# Side-chain chemistry of a helical minibinder against a fungal glutaredoxin domain-containing protein

A surface that mixes hydrocarbon with hydroxyl groups and charges poses a chemical problem: a binder must cover the nonpolar parts while compensating polar groups for the water they lose. The target here, a fungal glutaredoxin domain-containing protein, presents such a surface across helices and loops. The binder is a 78-residue miniprotein with two helices.

Target sequence: MTRHIYTREAIEIATFLTLSVRTTIKVISSAHHHMGAAFSQSSPRIMSPAVKSKVDKAIADNKIAVFSKSYCPYCKQAKNTLSQLGIKFYVLELDEVDDGAQIQDYLQEKTGQRTVPNIFINGQHLGGNSDLQTKKSTGELEKLLA

Starting binder sequence: QSDAEIFAEFARKVKKFLRLVRRFFRDPGSLSEKEMDFLVRFENTAENFVEFIIMRYEEQLKEERAAATGGGAAPPNQ

All structures and binding effects described here are computed and would need experimental confirmation. Each candidate is compared with the parent sequence, meaning the best design up to that point.

## E51D

After E51D, the predicted affinity for the target is about the same. The mutation shortens an acidic side chain on binder helix 2 while keeping its charge. Neither version can be placed reliably on the target, so no contacts can be compared, and the parent sequence stands.

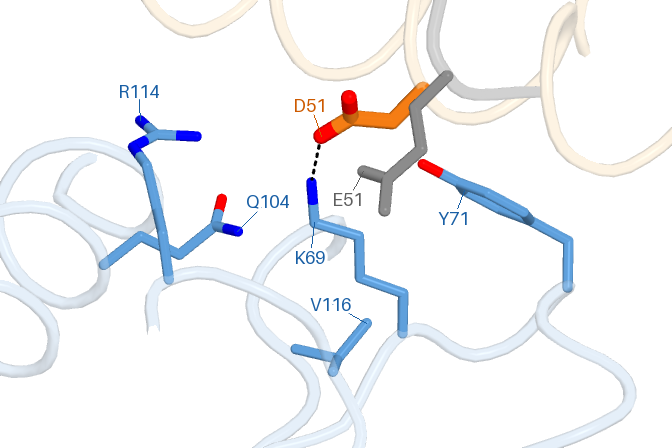
E51D is shown with the old side chain in gray, the new one in orange and target residues, including K69 and Y71, in blue. The close-ups each come from a single predicted structure, whose polar contacts are dashed; the text follows the consensus of the predictions, so the two can differ.

## E43F

E43F in the binder is expected to lower affinity for the target. An aromatic ring replaces a carboxylate on helix 2. The charge may be useful, but the binding geometry is uncertain both before and after, which leaves the cause open. E43 is retained.

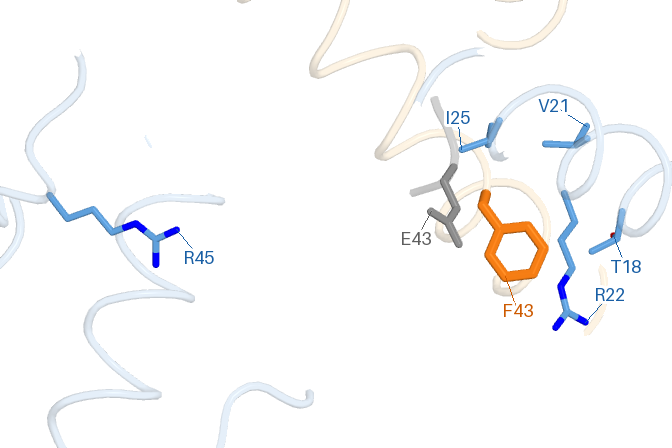
E43F is shown with target T18, V21, R22 and I25.

## E51Q

The computed consequence of E51Q is essentially unchanged binding. Glutamine keeps the length of this helix 2 side chain but removes its charge. The binder still lacks a well-defined position on the target, so the result says little about what the site prefers. The mutation is not carried forward.

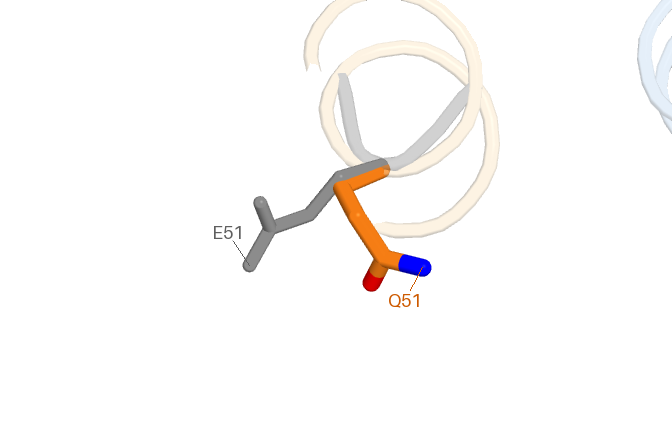
E51Q is shown with the old binder laid onto the new pose and no target residue near enough to draw.

## V50T

Introducing V50T into the binder increases its predicted affinity. The complex now takes on a defined geometry, in which T50 on helix 2 rests against target A14 and hydrogen bonds to the A14 backbone and to target T18. Threonine is close to valine in shape but has a hydroxyl in place of a methyl, which plausibly suits a spot where the target helix offers polar partners. This candidate becomes the parent sequence.

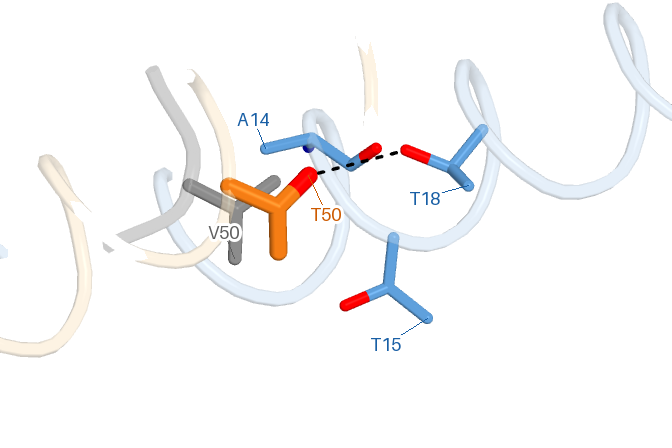
V50T is shown with target A14, T15 and T18.

## F7K/V14L

After F7K/V14L, the modelled affinity is much higher. Both mutations lie on binder helix 1. F7 lies against target Y6, and K7 keeps that contact while adding a hydrogen bond to it. V14 has no persistent partner, whereas the longer L14 reaches target L17.

On helix 2, binder R41 and Q60 gain hydrogen bonds to the backbones of target D98 and I5, respectively, and binder E59 meets target P73. The whole binder may be seated better, although neither mutation can be credited alone. Both are carried forward.

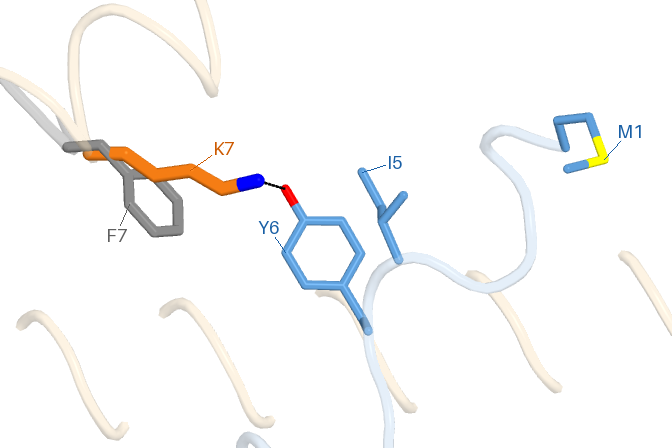
F7K is shown with target M1, I5 and Y6.

## E9K

E9K in the binder is expected to raise affinity for the target. On helix 1, E9 makes no lasting target contact, and K9 only grazes target E96. A hydrogen bond from binder Y57 to target R8 is lost, so direct contacts hardly explain the gain. Replacing a negative charge with a positive one near an acidic target residue may improve the electrostatics. K9 joins the parent sequence.

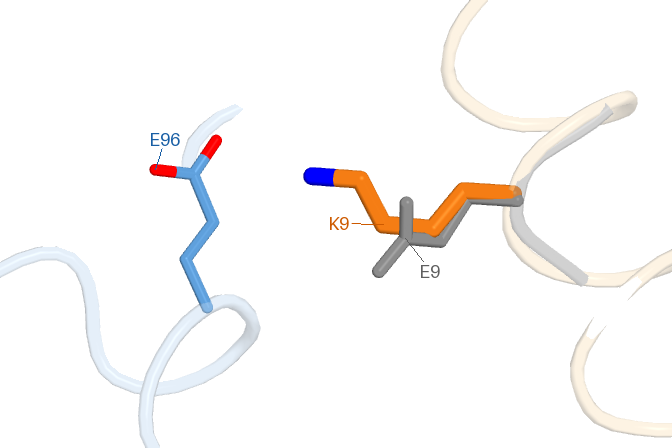
E9K is shown with target E96.

## R56I

The predicted consequence of R56I is greatly weakened binding. R56 on binder helix 2 lies against target Y6 and Y71 and hydrogen bonds to the Y71 backbone, while I56 holds no stable target contact. Binder D3 and K7 also lose their interactions with target Y6, and a new hydrogen bond between binder Q60 and target T7 does not compensate. Isoleucine probably lacks both the reach and the donor groups to link these target loops. R56 stays.

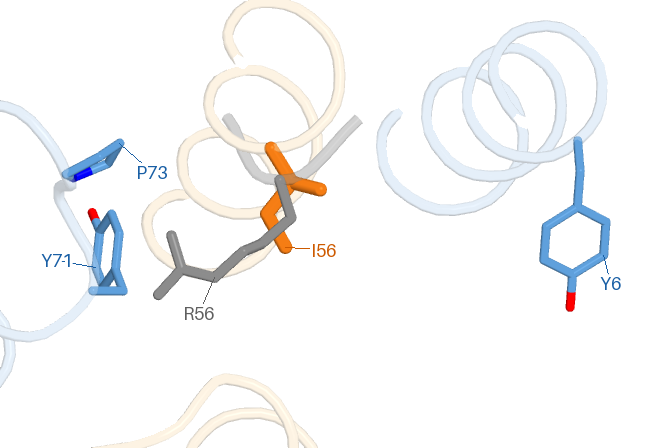
R56I is shown with target Y6, Y71 and P73.

## E64D

Introducing E64D leaves the computed affinity roughly unchanged. E64, late in binder helix 2, both touches and hydrogen bonds to target H4. The shorter aspartate keeps only the hydrogen bond, and the bond between binder Y57 and target R8 returns. Side-chain length seems to matter little here, and the parent sequence keeps E64.

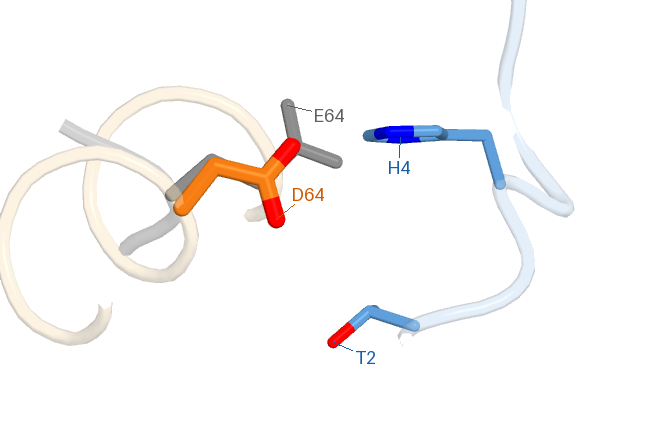
E64D is shown with target T2 and H4.

## F52W

After F52W, the predicted affinity is far lower. F52 on binder helix 2 sits against target Y71, and the larger tryptophan touches target Y6 as well. However, binder K7 loses its packing and hydrogen bond with target Y6, and binder L14 parts from target L17. The indole may crowd this region and displace helix 1, costing more than its added contact returns. F52 is retained.

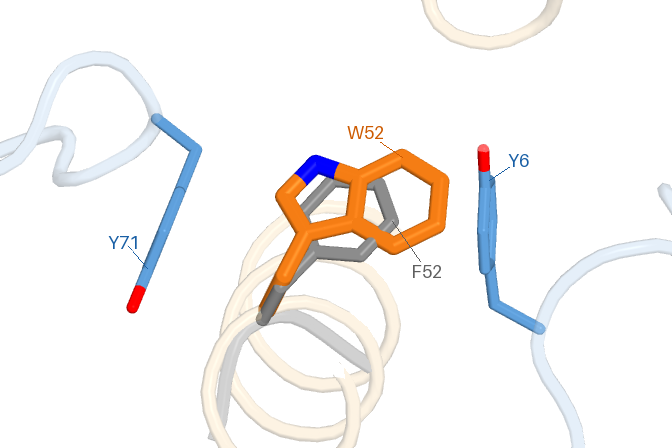
F52W is shown with target Y6 and Y71.

## I6F

I6F in the binder is expected to raise affinity. Both side chains contact target Y71 from helix 1, but phenylalanine offers a broader, aromatic surface that may fit the tyrosine better. Elsewhere, binder A46 and F49 gain packing with target V21 and A14, respectively, and binder Y57 regains its hydrogen bond to target R8. Binder L14 loses contact with target L17, suggesting that this contact is dispensable. F6 enters the parent sequence.

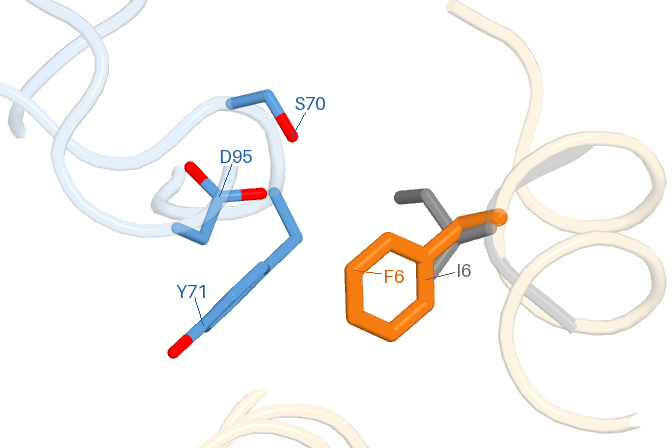
I6F is shown with target S70, Y71 and D95.

## F17I

The modelled consequence of F17I is much weaker binding. F17 on binder helix 1 covers V21, T24 and I25 on the target helix, whereas I17 makes no sustained contact. Isoleucine is also hydrophobic but appears too short to span this patch. New packing between binder M36 and target I28 does not offset the loss, and the mutation is dropped.

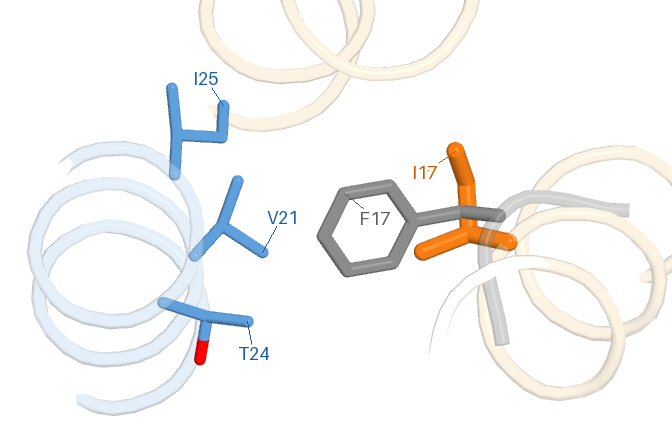
F17I is shown with target V21, T24 and I25.

## M36E/N48R

Introducing M36E/N48R into binder helix 2 sharply decreases the predicted affinity. M36 contacts target H32, while E36 lies against target F39 instead. N48 hydrogen bonds to target K69 and Y71, with further packing and a backbone hydrogen bond to Y71, but R48 merely brushes that tyrosine.

Binder E51 also loses its hydrogen bond to target Y71, and binder R41 and N44 lose packing with target D98 and A101. Arginine may be too large for this polar network, though its effect cannot be separated from that of the new charge at position 36. Neither mutation is kept.

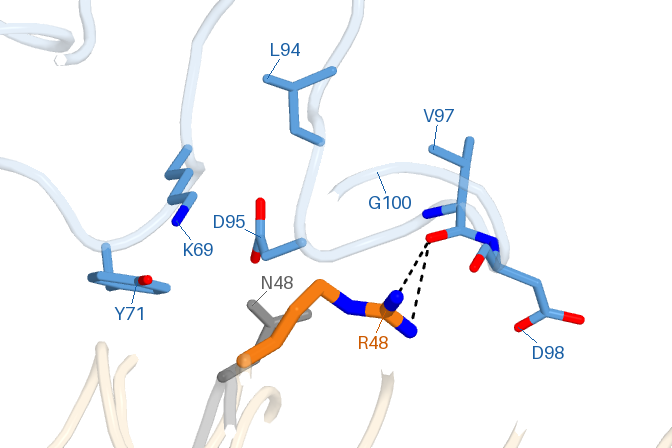
N48R is shown with target residues including K69, Y71 and D98.

## E64T

After E64T, the computed affinity is about the same. Binder E64 hydrogen bonds to target H4, whereas T64 makes only marginal contact with it. Together with E64D, this suggests that the bond contributes little, perhaps because water competes for it at this end of helix 2. The parent sequence is unchanged.

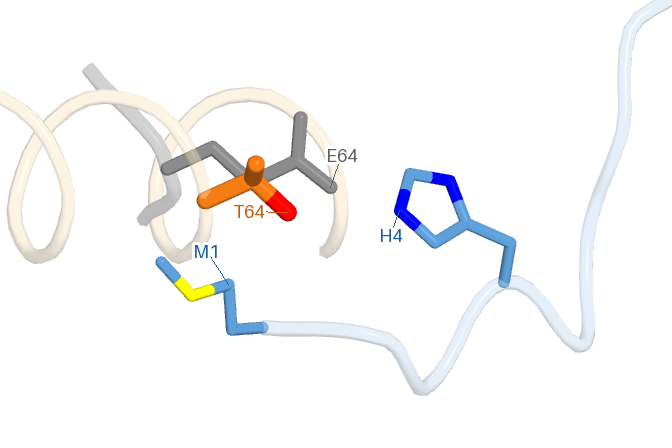
E64T is shown with target M1 and H4.

## E59H

E59H in the binder is expected to lower affinity. E59 on helix 2 leans on target P73, and histidine does not maintain that contact, although binder V40 gains one with target F39. The flexible methylene groups of glutamate may fit against proline more readily than an imidazole ring does. E59 is retained.

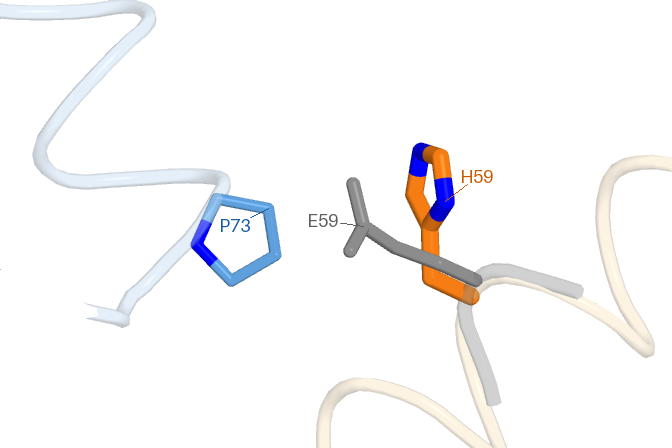
E59H is shown with target P73.

## F6I/F24Y

The predicted consequence of F6I/F24Y is weakened binding. On binder helix 1, I6 still contacts target Y71. F24 lies against target I28, A31 and H32, while Y24 gives up A31 and adds a hydrogen bond to H32. Binder L14 regains target L17, but binder P28, L39 and F49 lose their respective contacts with target M35, I28 and A14.

Because F6I reverses a favorable mutation, it could account for the decline, leaving the effect of F24Y unresolved. The parent sequence keeps both phenylalanines.

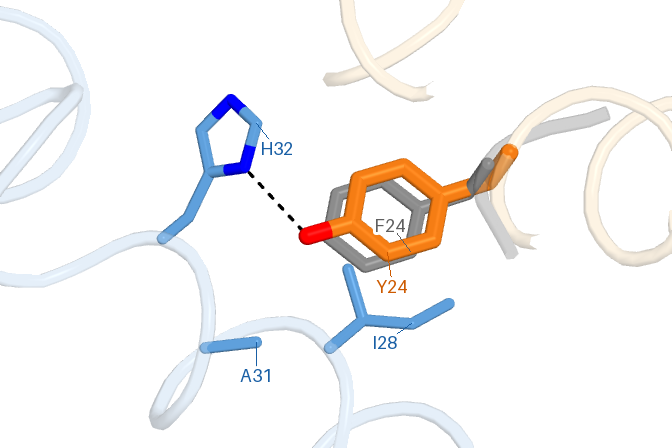
F24Y is shown with target I28, A31 and H32.

## E51L

Introducing E51L greatly decreases the modelled affinity. E51 on binder helix 2 forms a salt bridge with target K69 and both touches and hydrogen bonds to target Y71. Leucine scarcely reaches either, and binder E59 loses contact with target P73.

The loss of polar pairing is a likely cause. E51D and E51Q may have appeared neutral because they were made in a binder with no settled interface, so their effect in this background is unknown. E51 stays.

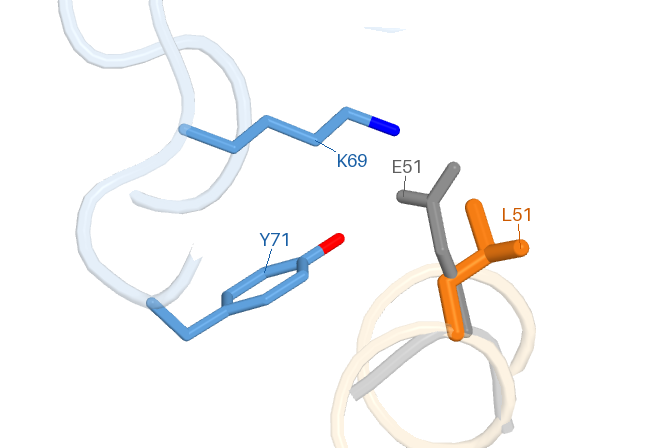
E51L is shown with target K69 and Y71.

## I6F/F7K/E9K/V14L/V50T

The best design of the series carries I6F/F7K/E9K/V14L/V50T. It is predicted to bind far better than the starting sequence, with a confidently modelled interface.

Final binder sequence: QSDAEFKAKFARKLKKFLRLVRRFFRDPGSLSEKEMDFLVRFENTAENFTEFIIMRYEEQLKEERAAATGGGAAPPNQ

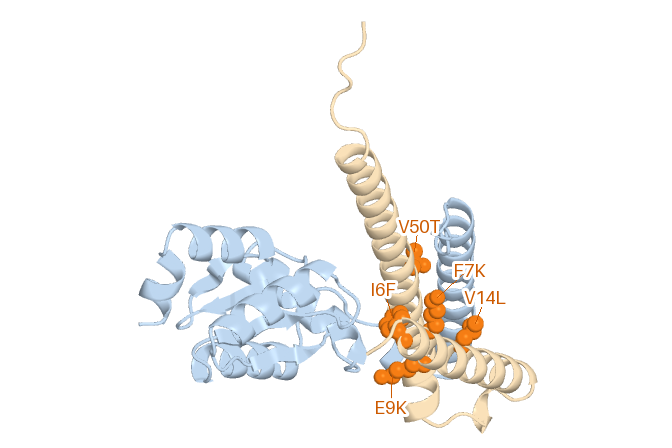
The final complex is shown with the target in pale blue, the binder in pale orange and side chains that differ from the start as orange spheres.

## What the target asks of a binder

Along the target helix, the predictions favor broad hydrophobic coverage. Binder F17 spans target V21, T24 and I25, and binder F24 and F25 extend the covered surface around target I28. Polar groups on this helix call for partners: a small hydroxyl-bearing residue at binder position 50 for target T18 and the A14 backbone, and probably the acids E43 and E47 for target R22.

Around target Y6, K69 and Y71, the predictions favor aromatic packing combined with well-placed polar groups. The binder supplies phenylalanines at 6 and 52, long hydrogen-bond donors in K7 and R56, a compact amide in N48 and a carboxylate in E51, although the evidence for K7 and N48 comes from paired mutations. Lysine is also preferred to glutamate at binder position 9, and glutamate to histidine at 59, while position 64 tolerates shorter polar residues.

The predictions argue most strongly against replacing binder F17 or R56 with a shorter branched side chain, enlarging F52, making E51 hydrophobic, or combining M36E with N48R.